A tyrosine on a helix of the ferric uptake regulation protein, a bacterial iron sensor, lies at the centre of this site, with nonpolar residues on one side and charged ones on the other. The binder is a nanobody, numbered sequentially along its chain.

Target sequence: MMDKSTSRATAPHDHSHCQSEALTRAEALCDERGVRLTPLRRKVLELIWNSHKPVGAYAILDHLREGDRGAAPPTVYRALDFLLENGLIHKLESLNAFIGCDHPEDRHVSQFLICTKCGSAVEIQDPAISSAVRKSASSAGFTVSRLTIELQGLCPNCAGAA

Starting nanobody: QVQLQESGGGLVQAGGSLRLSCAASGSNLSRYAFGWYRQAPGKEREFVAGISRFGVIIYADSVKGRFTISRDNDTVYLQMNSLKPEDTAVYYCAADRFRLDSDSSEYEYWGQGTQVTVSS

Co-folded model of the target and the binder:
């Protein structure tokens, strides 16, 4: 078993290989947890991983309707809710869009770097950032029930463009 | 065990606006998704807008850009702008609990409906 094919998601260029591994990992996690990754739920996850950019709910609905014109909006957001609940995808609040989770095995807090020009998004996991935010909230006596950290700016490609 | 009560319907001129409210009562409402449906006479009930437990929002194509769904704790709103005569219908609030074991699009709880009439 190759370590870099199963546990590391550090290179953007391995997107298609990361998709295969991500789907296999999701199936294993759902089996382990006793929840069903139904064909619909798997298809939605696949659509999110196939994209180079965050995917919105409307794009998912449009794709499902290509195969089944009766696909309903509640079907889409219930599938998205399942994937979110199980840590298989992340919601980018500022974009109202979704990306695959690189590390669904670990219930962790990620930070997201969002390019305002091209719309690309990268997940990073810096525990120092998460710890500082939680410590600040705790010092204020605030009980955190949900934590989302999104940074907007320019990716290297867009920052270098003249 | 969830009760839904719509309000805010009425008669309005084409191009006008209305805001519908849906007051929900029950336990564990944070675990529920909410939606608005409408039914015109002689037609099947159709989806208008939905907001999931995790805040995923979807609109029907016919209302995109004109209607806005929002939620404040136990109250769900539908702001309807630029109303057209074809928006005339009974509008229903619906709620359903997130379920890990189901792909169903069916909502479990429904309100009694509120009439919206758009005159030309």
């Amino acid at each position: 078993m190759m370590d870099k094919s199963t546990s590391r998601a550090t290179a953007p260029h391995d997107h298609s290989h990361c998709q295969s591994e991500a789907l296999t990992r999701a199936e294993a996690l759902c089996d382990e947890r006793g929840v069903r990754l139904t064909p619909l739920r798997r298809k939605v996850l696949e659509l999110i991983w196939n994209s180079h950019k965050p995917v919105g709910a409307y794009a998912i609905l449009d794709h499902l309707r290509e195969g089944d014109r009766g696909a309903a909006p509640p079907t889409v957001y219930r599938a998205l809710d399942f994937l979110l609940e199980n840590g298989l995808i992340h919601k980018l609040e500022s974009l109202n869009a979704f990306i695959g989770c690189d590390h669904p095995e670990d219930r962790h807090v990620s930070q997201f770097l969002i390019c305002t020009k091209c719309g690309s998004a990268v997940e990073i996991q810096d525990p120092a950032i998460s710890s500082a935010v939680r410590k600040s909230a705790s010092s204020a006596g605030f009980t955190v029930s949900r934590l989302t950290i999104e940074l907007q700016g320019l990716c290297p490609n867009c920052a270098g463009a003249a | 065990q969830v009760q839904l009560q719509e309000s805010g319907g009425g008669l309005v001129q084409a191009g006008g606006s209305l805001r519908l409210s849906c007051a929900a009562s029950g336990s564990n409402l944070s675990r529920y998704a909410f939606g608005w449906y409408r039914q015109a006479p002689g037609k099947e009930r159709e989806f208008v807008a939905g907001i999931s437990r995790f805040g995923v929002i979807i609109y029907a194509d016919s209302v995109k850009g004109r209607f806005t769904i929002s939620r404040d704790n136990d109250t769900v709103y539908l702001q309807m702008n630029s109303l057209k005569p074809e928006d005339t219908a009974v509008y229903y609030c619906a709620a359903d609990r997130f379920r890990l074991d189901s792909d169903s699009s069916e909502y479990e709880y429904w309100g009694q409906g509120t009439q919206v009439t758009v005159s030309s």

All structures and effects here come from prediction and may not reflect real binding. Every substitution is in the nanobody, and each mutant is compared with its parent, the best design so far.

## Positions 54 and 102

How does the mutant with glutamine in place of Phe54 and tryptophan in place of Ser102 fare? Far worse, by prediction, and it has no reliable placement. In the parent, CDR2's Phe54 rests against target Asp81, Leu84 and Glu85, while the backbone of CDR3's Ser102 hydrogen-bonds to target Arg41. Losing the ring or crowding the loop could be responsible.

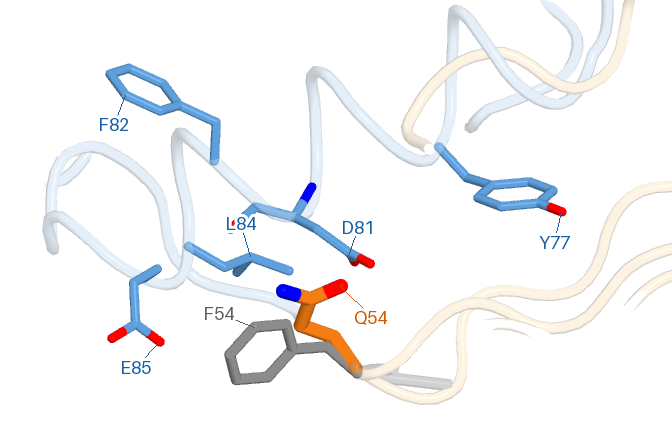
Glutamine in place of Phe54, overlaid on the parent's pose, with the old side chain gray, the new one orange, and target residues including Asp81, Leu84 and Glu85 blue. In every panel, a dashed line is a polar contact in that particular model; the text goes by what most predictions agree on, which may be fewer bonds.

## Positions 57 and 103

What do valine in place of Ile57 and tyrosine in place of Asp103 do to the complex? They are predicted to weaken it. CDR2 position 57 only grazes the target. In CDR3, tyrosine still touches target Leu40 but loses aspartate's hydrogen bond to Thr38 and salt bridge to Arg41, the likelier cost.

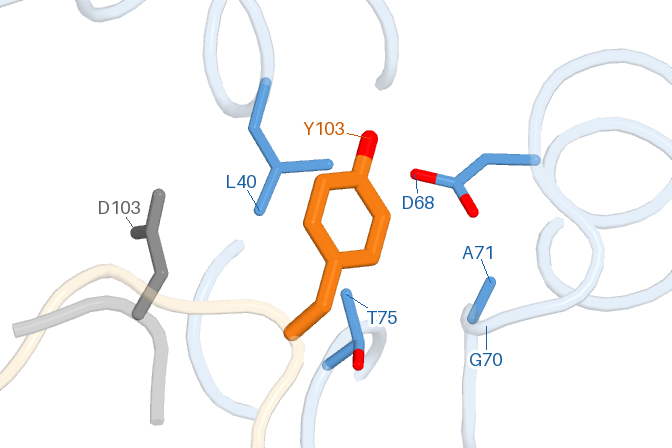
Tyrosine in place of Asp103 near target Leu40 and Thr75, with the parent overlaid on the new pose.

## Positions 52 and 105

How does the nanobody bind with tyrosines in place of Ser52 and Ser105? Much more weakly, in the model, with no dependable pose. CDR2's Ser52 normally lies against target Tyr77 and hydrogen-bonds to Asp81, while CDR3's Ser105 skims target Pro74. The rings may be too bulky.

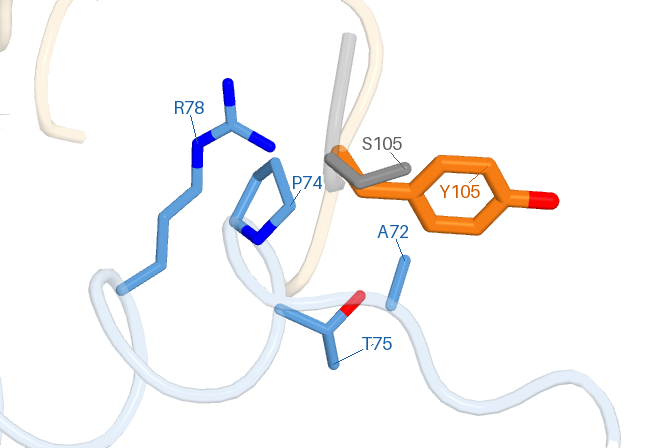
Tyrosine in place of Ser105, with target Pro74, Thr75 and Arg78.

## Positions 58 and 100

Does predicted binding go up, down or nowhere with phenylalanine in place of Ile58 and serine in place of Leu100? Up, and this mutant becomes the parent. The CDR2 ring keeps isoleucine's contacts with target Ala57, Pro73, Val76 and Tyr77 and adds Tyr58 and Leu61, plausibly suiting this nonpolar patch. In CDR3, serine gives up packing on target Phe82 and Glu85 but keeps the backbone bond to Arg41. Either substitution could explain the gain.

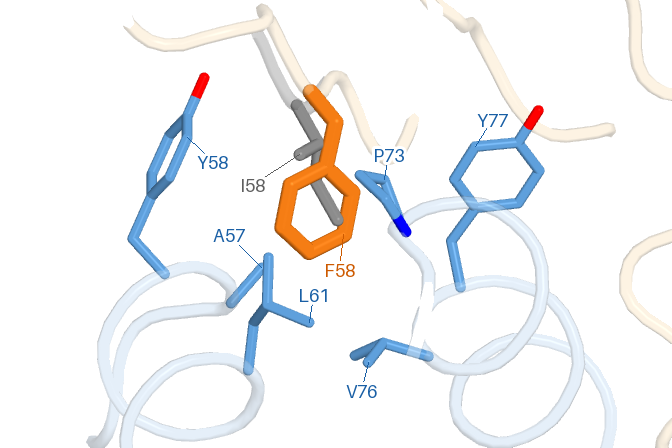
Phenylalanine in place of Ile58 among target Ala57, Tyr58, Leu61, Pro73, Val76 and Tyr77.

## Positions 52 and 106

Are tyrosine in place of Ser52 and alanine in place of Glu106 tolerated? No, predicted affinity falls. Tyrosine touches target Tyr77 but lacks serine's bond to Asp81. In CDR3, position 106 loses its backbone bond to target Arg78, and the binder's Tyr107 loses its bond to target Tyr77.

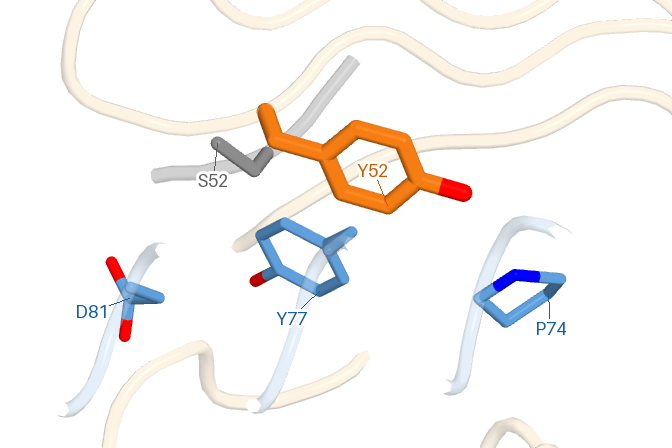
Tyrosine in place of Ser52, with target Pro74, Tyr77 and Asp81.

## Positions 57 and 98

How does the mutant with alanine in place of Ile57 and tryptophan in place of the binder's Phe98 compare? It is predicted to fare worse. Position 57 remains peripheral. CDR3's phenylalanine lies against target Tyr77, Arg78 and Asp81, whereas tryptophan meets Phe82 and Glu85, perhaps because the larger ring cannot fit the same spot.

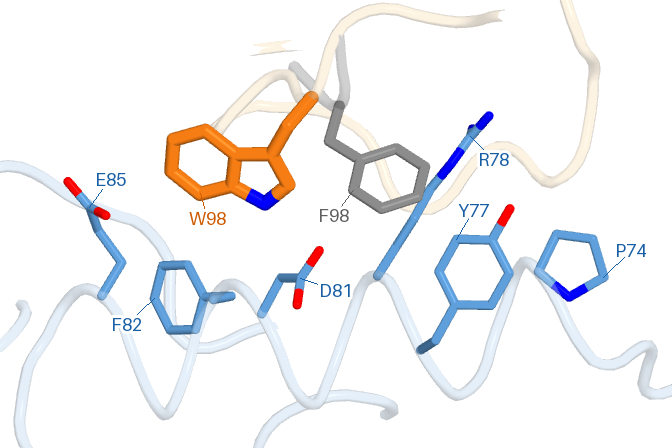
Tryptophan in place of binder Phe98, with target Tyr77, Arg78, Asp81, Phe82 and Glu85.

## Positions 96 and 101

What happens to the complex with phenylalanine in place of Asp96 and leucine in place of Asp101? It weakens sharply in the prediction, and its arrangement becomes uncertain. Asp96 forms a salt bridge with target Arg78, and Asp101 sits near target Arg36 and Arg41. Removing these CDR3 acids probably spoils the charge match.

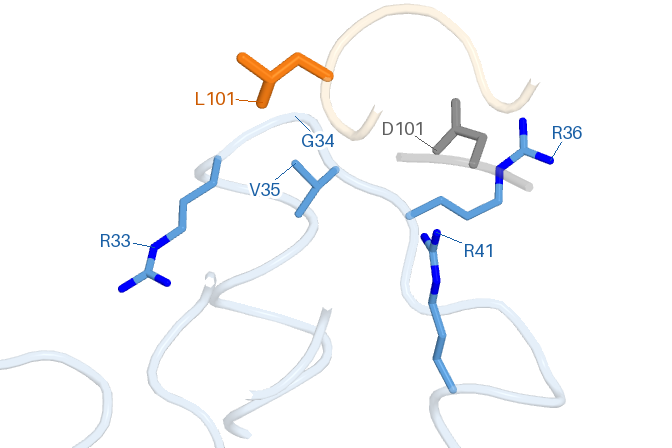
Leucine in place of Asp101, overlaid on the parent's pose near target Arg36 and Arg41.

## Positions 52 and 106 again

How tightly does a mutant with phenylalanine in place of Ser52 and arginine in place of Glu106 bind? Far less tightly than the parent, the model suggests. The ring touches target Tyr77 but cannot hydrogen-bond to Asp81, and the binder's Tyr107 again loses its bond. Arginine keeps the backbone bond to target Arg78, though like charges may repel.

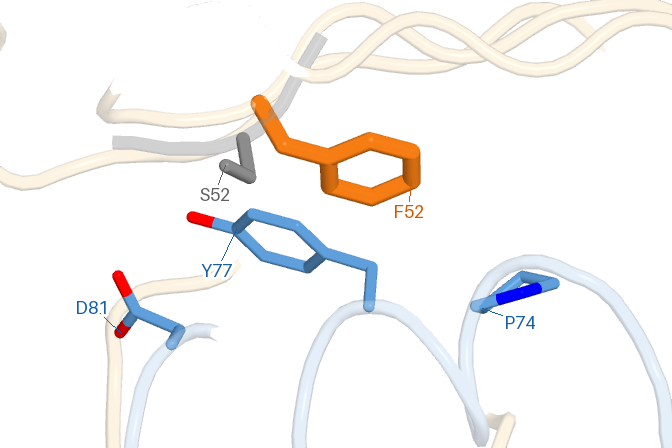
Phenylalanine in place of Ser52, with target Pro74, Tyr77 and Asp81.

## Positions 54 and 58

Which way does binding move with alanine in place of Phe54 and tryptophan in place of Phe58? Steeply down, by prediction, leaving no trustworthy pose. Alanine removes the ring that covers target Leu84, and tryptophan may overfill the patch beside target Pro73 and Tyr77.

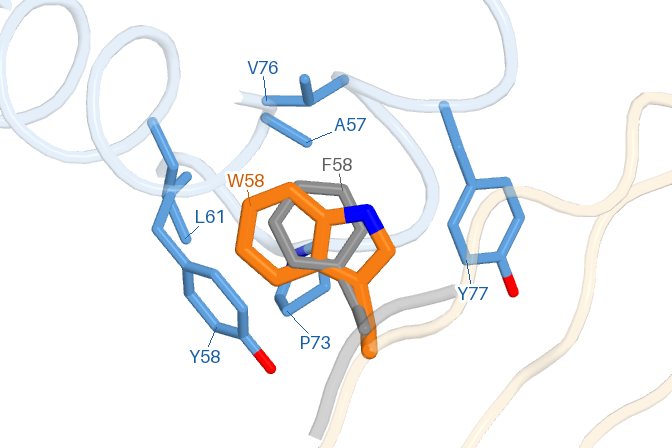
Tryptophan in place of Phe58, with target Tyr58, Pro73 and Tyr77.

## Positions 50 and 52

Does affinity survive valines in place of Gly50 and Ser52? Some is predicted to be lost. Both CDR2 valines press on target Tyr77, and the binder's Arg53 gains a salt bridge to target Asp81. Serine's bond to Asp81 disappears, however, as does the binder's Val56 contact with target Tyr77, and these losses may outweigh the gains.

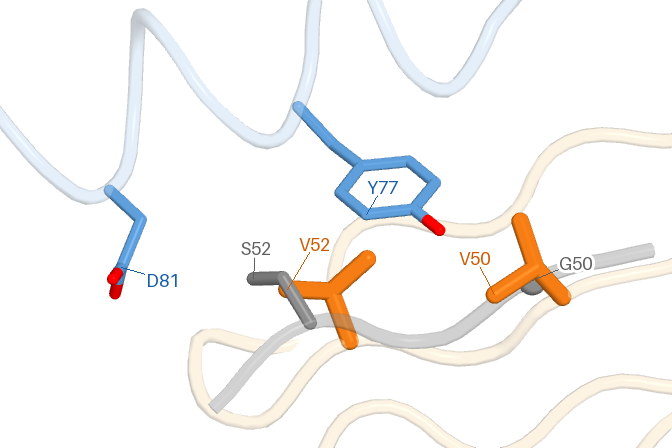
Valines in place of Gly50 and Ser52, with target Tyr77 and Asp81.

## Positions 34 and 56

How does the mutant with methionine in place of Phe34 and isoleucine in place of Val56 fare? Better, by prediction, and it becomes the parent. CDR1 position 34 hardly reaches the target either way. In CDR2, isoleucine meets the same target Tyr77, Leu80 and Phe98 as valine, possibly more snugly, but the contacts do not settle which substitution helps.

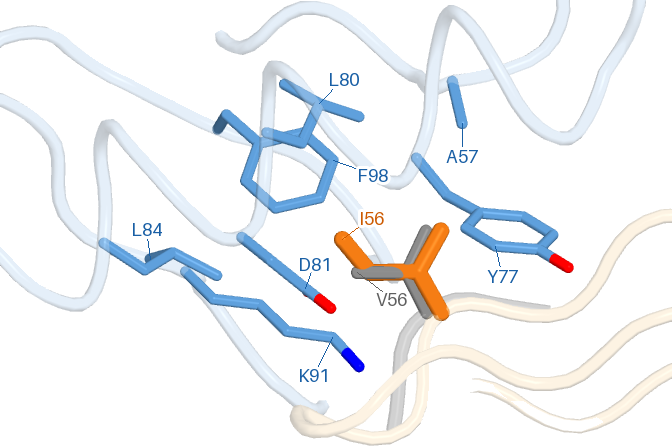
Isoleucine in place of Val56, with target Tyr77, Leu80 and Phe98.

## Positions 98 and 103

What do leucine in place of the binder's Phe98 and serine in place of Asp103 do to the complex? They weaken it in the model. Leucine keeps contact with target Arg78, trading Phe82 for Tyr77 and Asp81. Serine makes a backbone bond to target Thr75 but abandons Thr38 and Leu40, again suggesting that aspartate suits this spot.

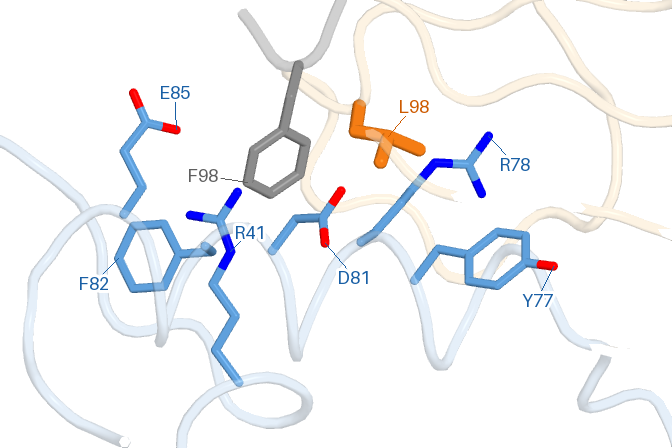
Leucine in place of binder Phe98, with target Tyr77, Arg78, Asp81 and Phe82.

## Positions 58 and 103

How does the nanobody bind with aspartate in place of Phe58 and methionine in place of Asp103? Far more weakly, as predicted, with no credible placement. Both changes look mismatched: a charge replaces the ring on the target's nonpolar patch, and a nonpolar chain replaces the acid bonded to target Thr38.

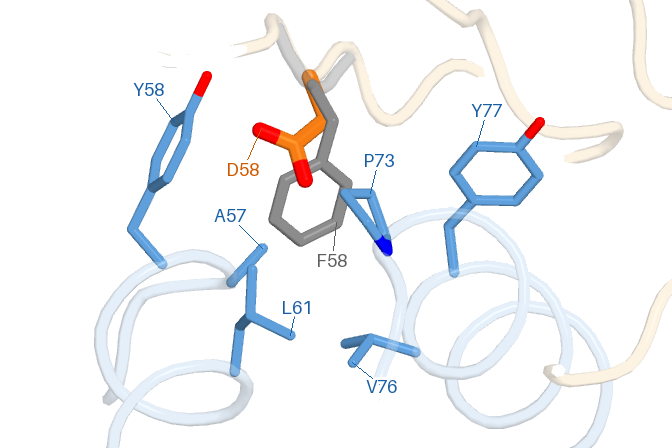
Aspartate in place of Phe58, overlaid on the parent's pose among target Tyr58, Pro73 and Tyr77.

## Positions 51 and 58

Where does binding go with glutamate in place of Ile51 and leucine in place of Phe58? Up, in the prediction, and both are carried forward. CDR2 position 51 only brushes target Tyr77. Leucine retains target Ala57, Tyr58, Pro73 and Tyr77 but releases Leu61 and Val76, while the binder's Ser100 shifts its backbone bond from target Arg41 to Arg78. These contacts do not clearly explain the gain.

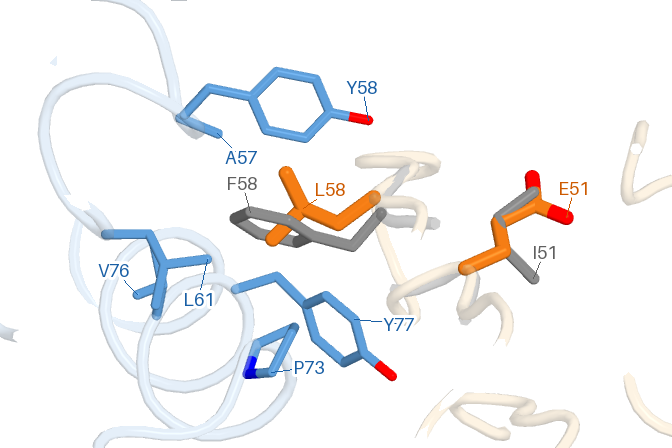
Leucine in place of Phe58 and glutamate in place of Ile51, with target Ala57, Tyr58, Pro73 and Tyr77.

## Positions 54 and 103

Are histidine in place of Phe54 and valine in place of Asp103 tolerated? No, the model expects lower affinity. Histidine preserves the packing on target Asp81, Leu84 and Glu85 and hydrogen-bonds to Asp81. Valine has no lasting hold on target Thr38, Leu40 or Arg41, and the binder's Ser100 loses its bonds to target Arg78, so CDR3 seems the likelier source.

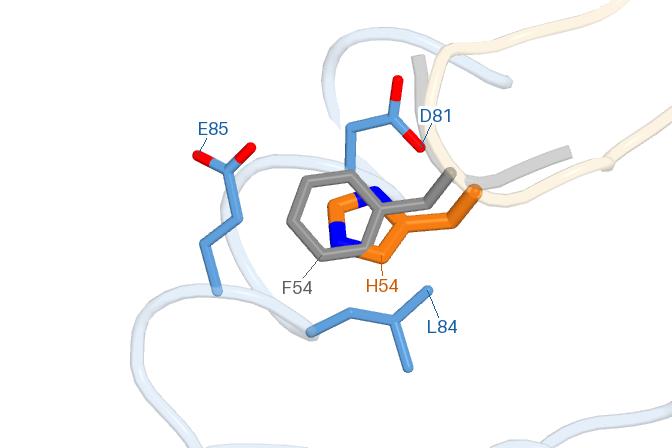
Histidine in place of Phe54, with target Asp81, Leu84 and Glu85.

## What the target wants

The best design carries Met34, Glu51, Ile56, Leu58 and Ser100. It is predicted to bind far better than the start, with a confidently modelled interface.

Final nanobody: QVQLQESGGGLVQAGGSLRLSCAASGSNLSRYAMGWYRQAPGKEREFVAGESRFGIILYADSVKGRFTISRDNDTVYLQMNSLKPEDTAVYYCAADRFRSDSDSSEYEYWGQGTQVTVSS

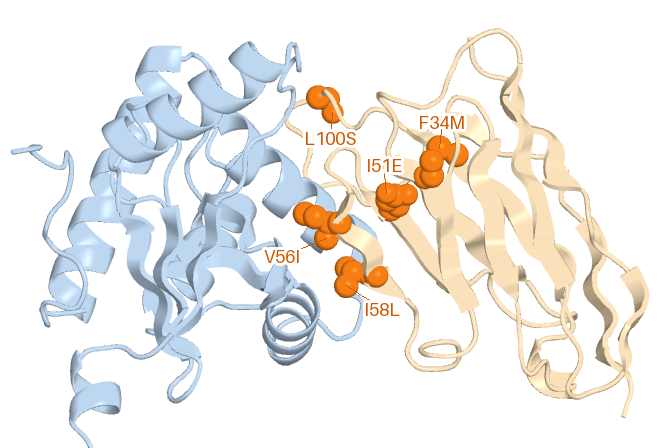
The final complex, with the target pale blue, the binder pale orange and side chains that differ from the start as orange spheres.

Because substitutions come in pairs, preferences at single positions are inferences. In CDR2, the predictions favor a small hydrogen-bonding serine at 52 for target Asp81, phenylalanine at 54 over target Leu84, and isoleucine at 56 with leucine or phenylalanine at 58 around target Tyr77. In CDR3, they favor keeping Phe98 against target Arg78, Tyr107 bonded to target Tyr77, and acidic residues facing the target's arginines, especially Asp103 at target Thr38 and Arg41.

The predictions argue against bulk at binder position 52, tryptophan or aspartate at 58, and stripping the acids from CDR3.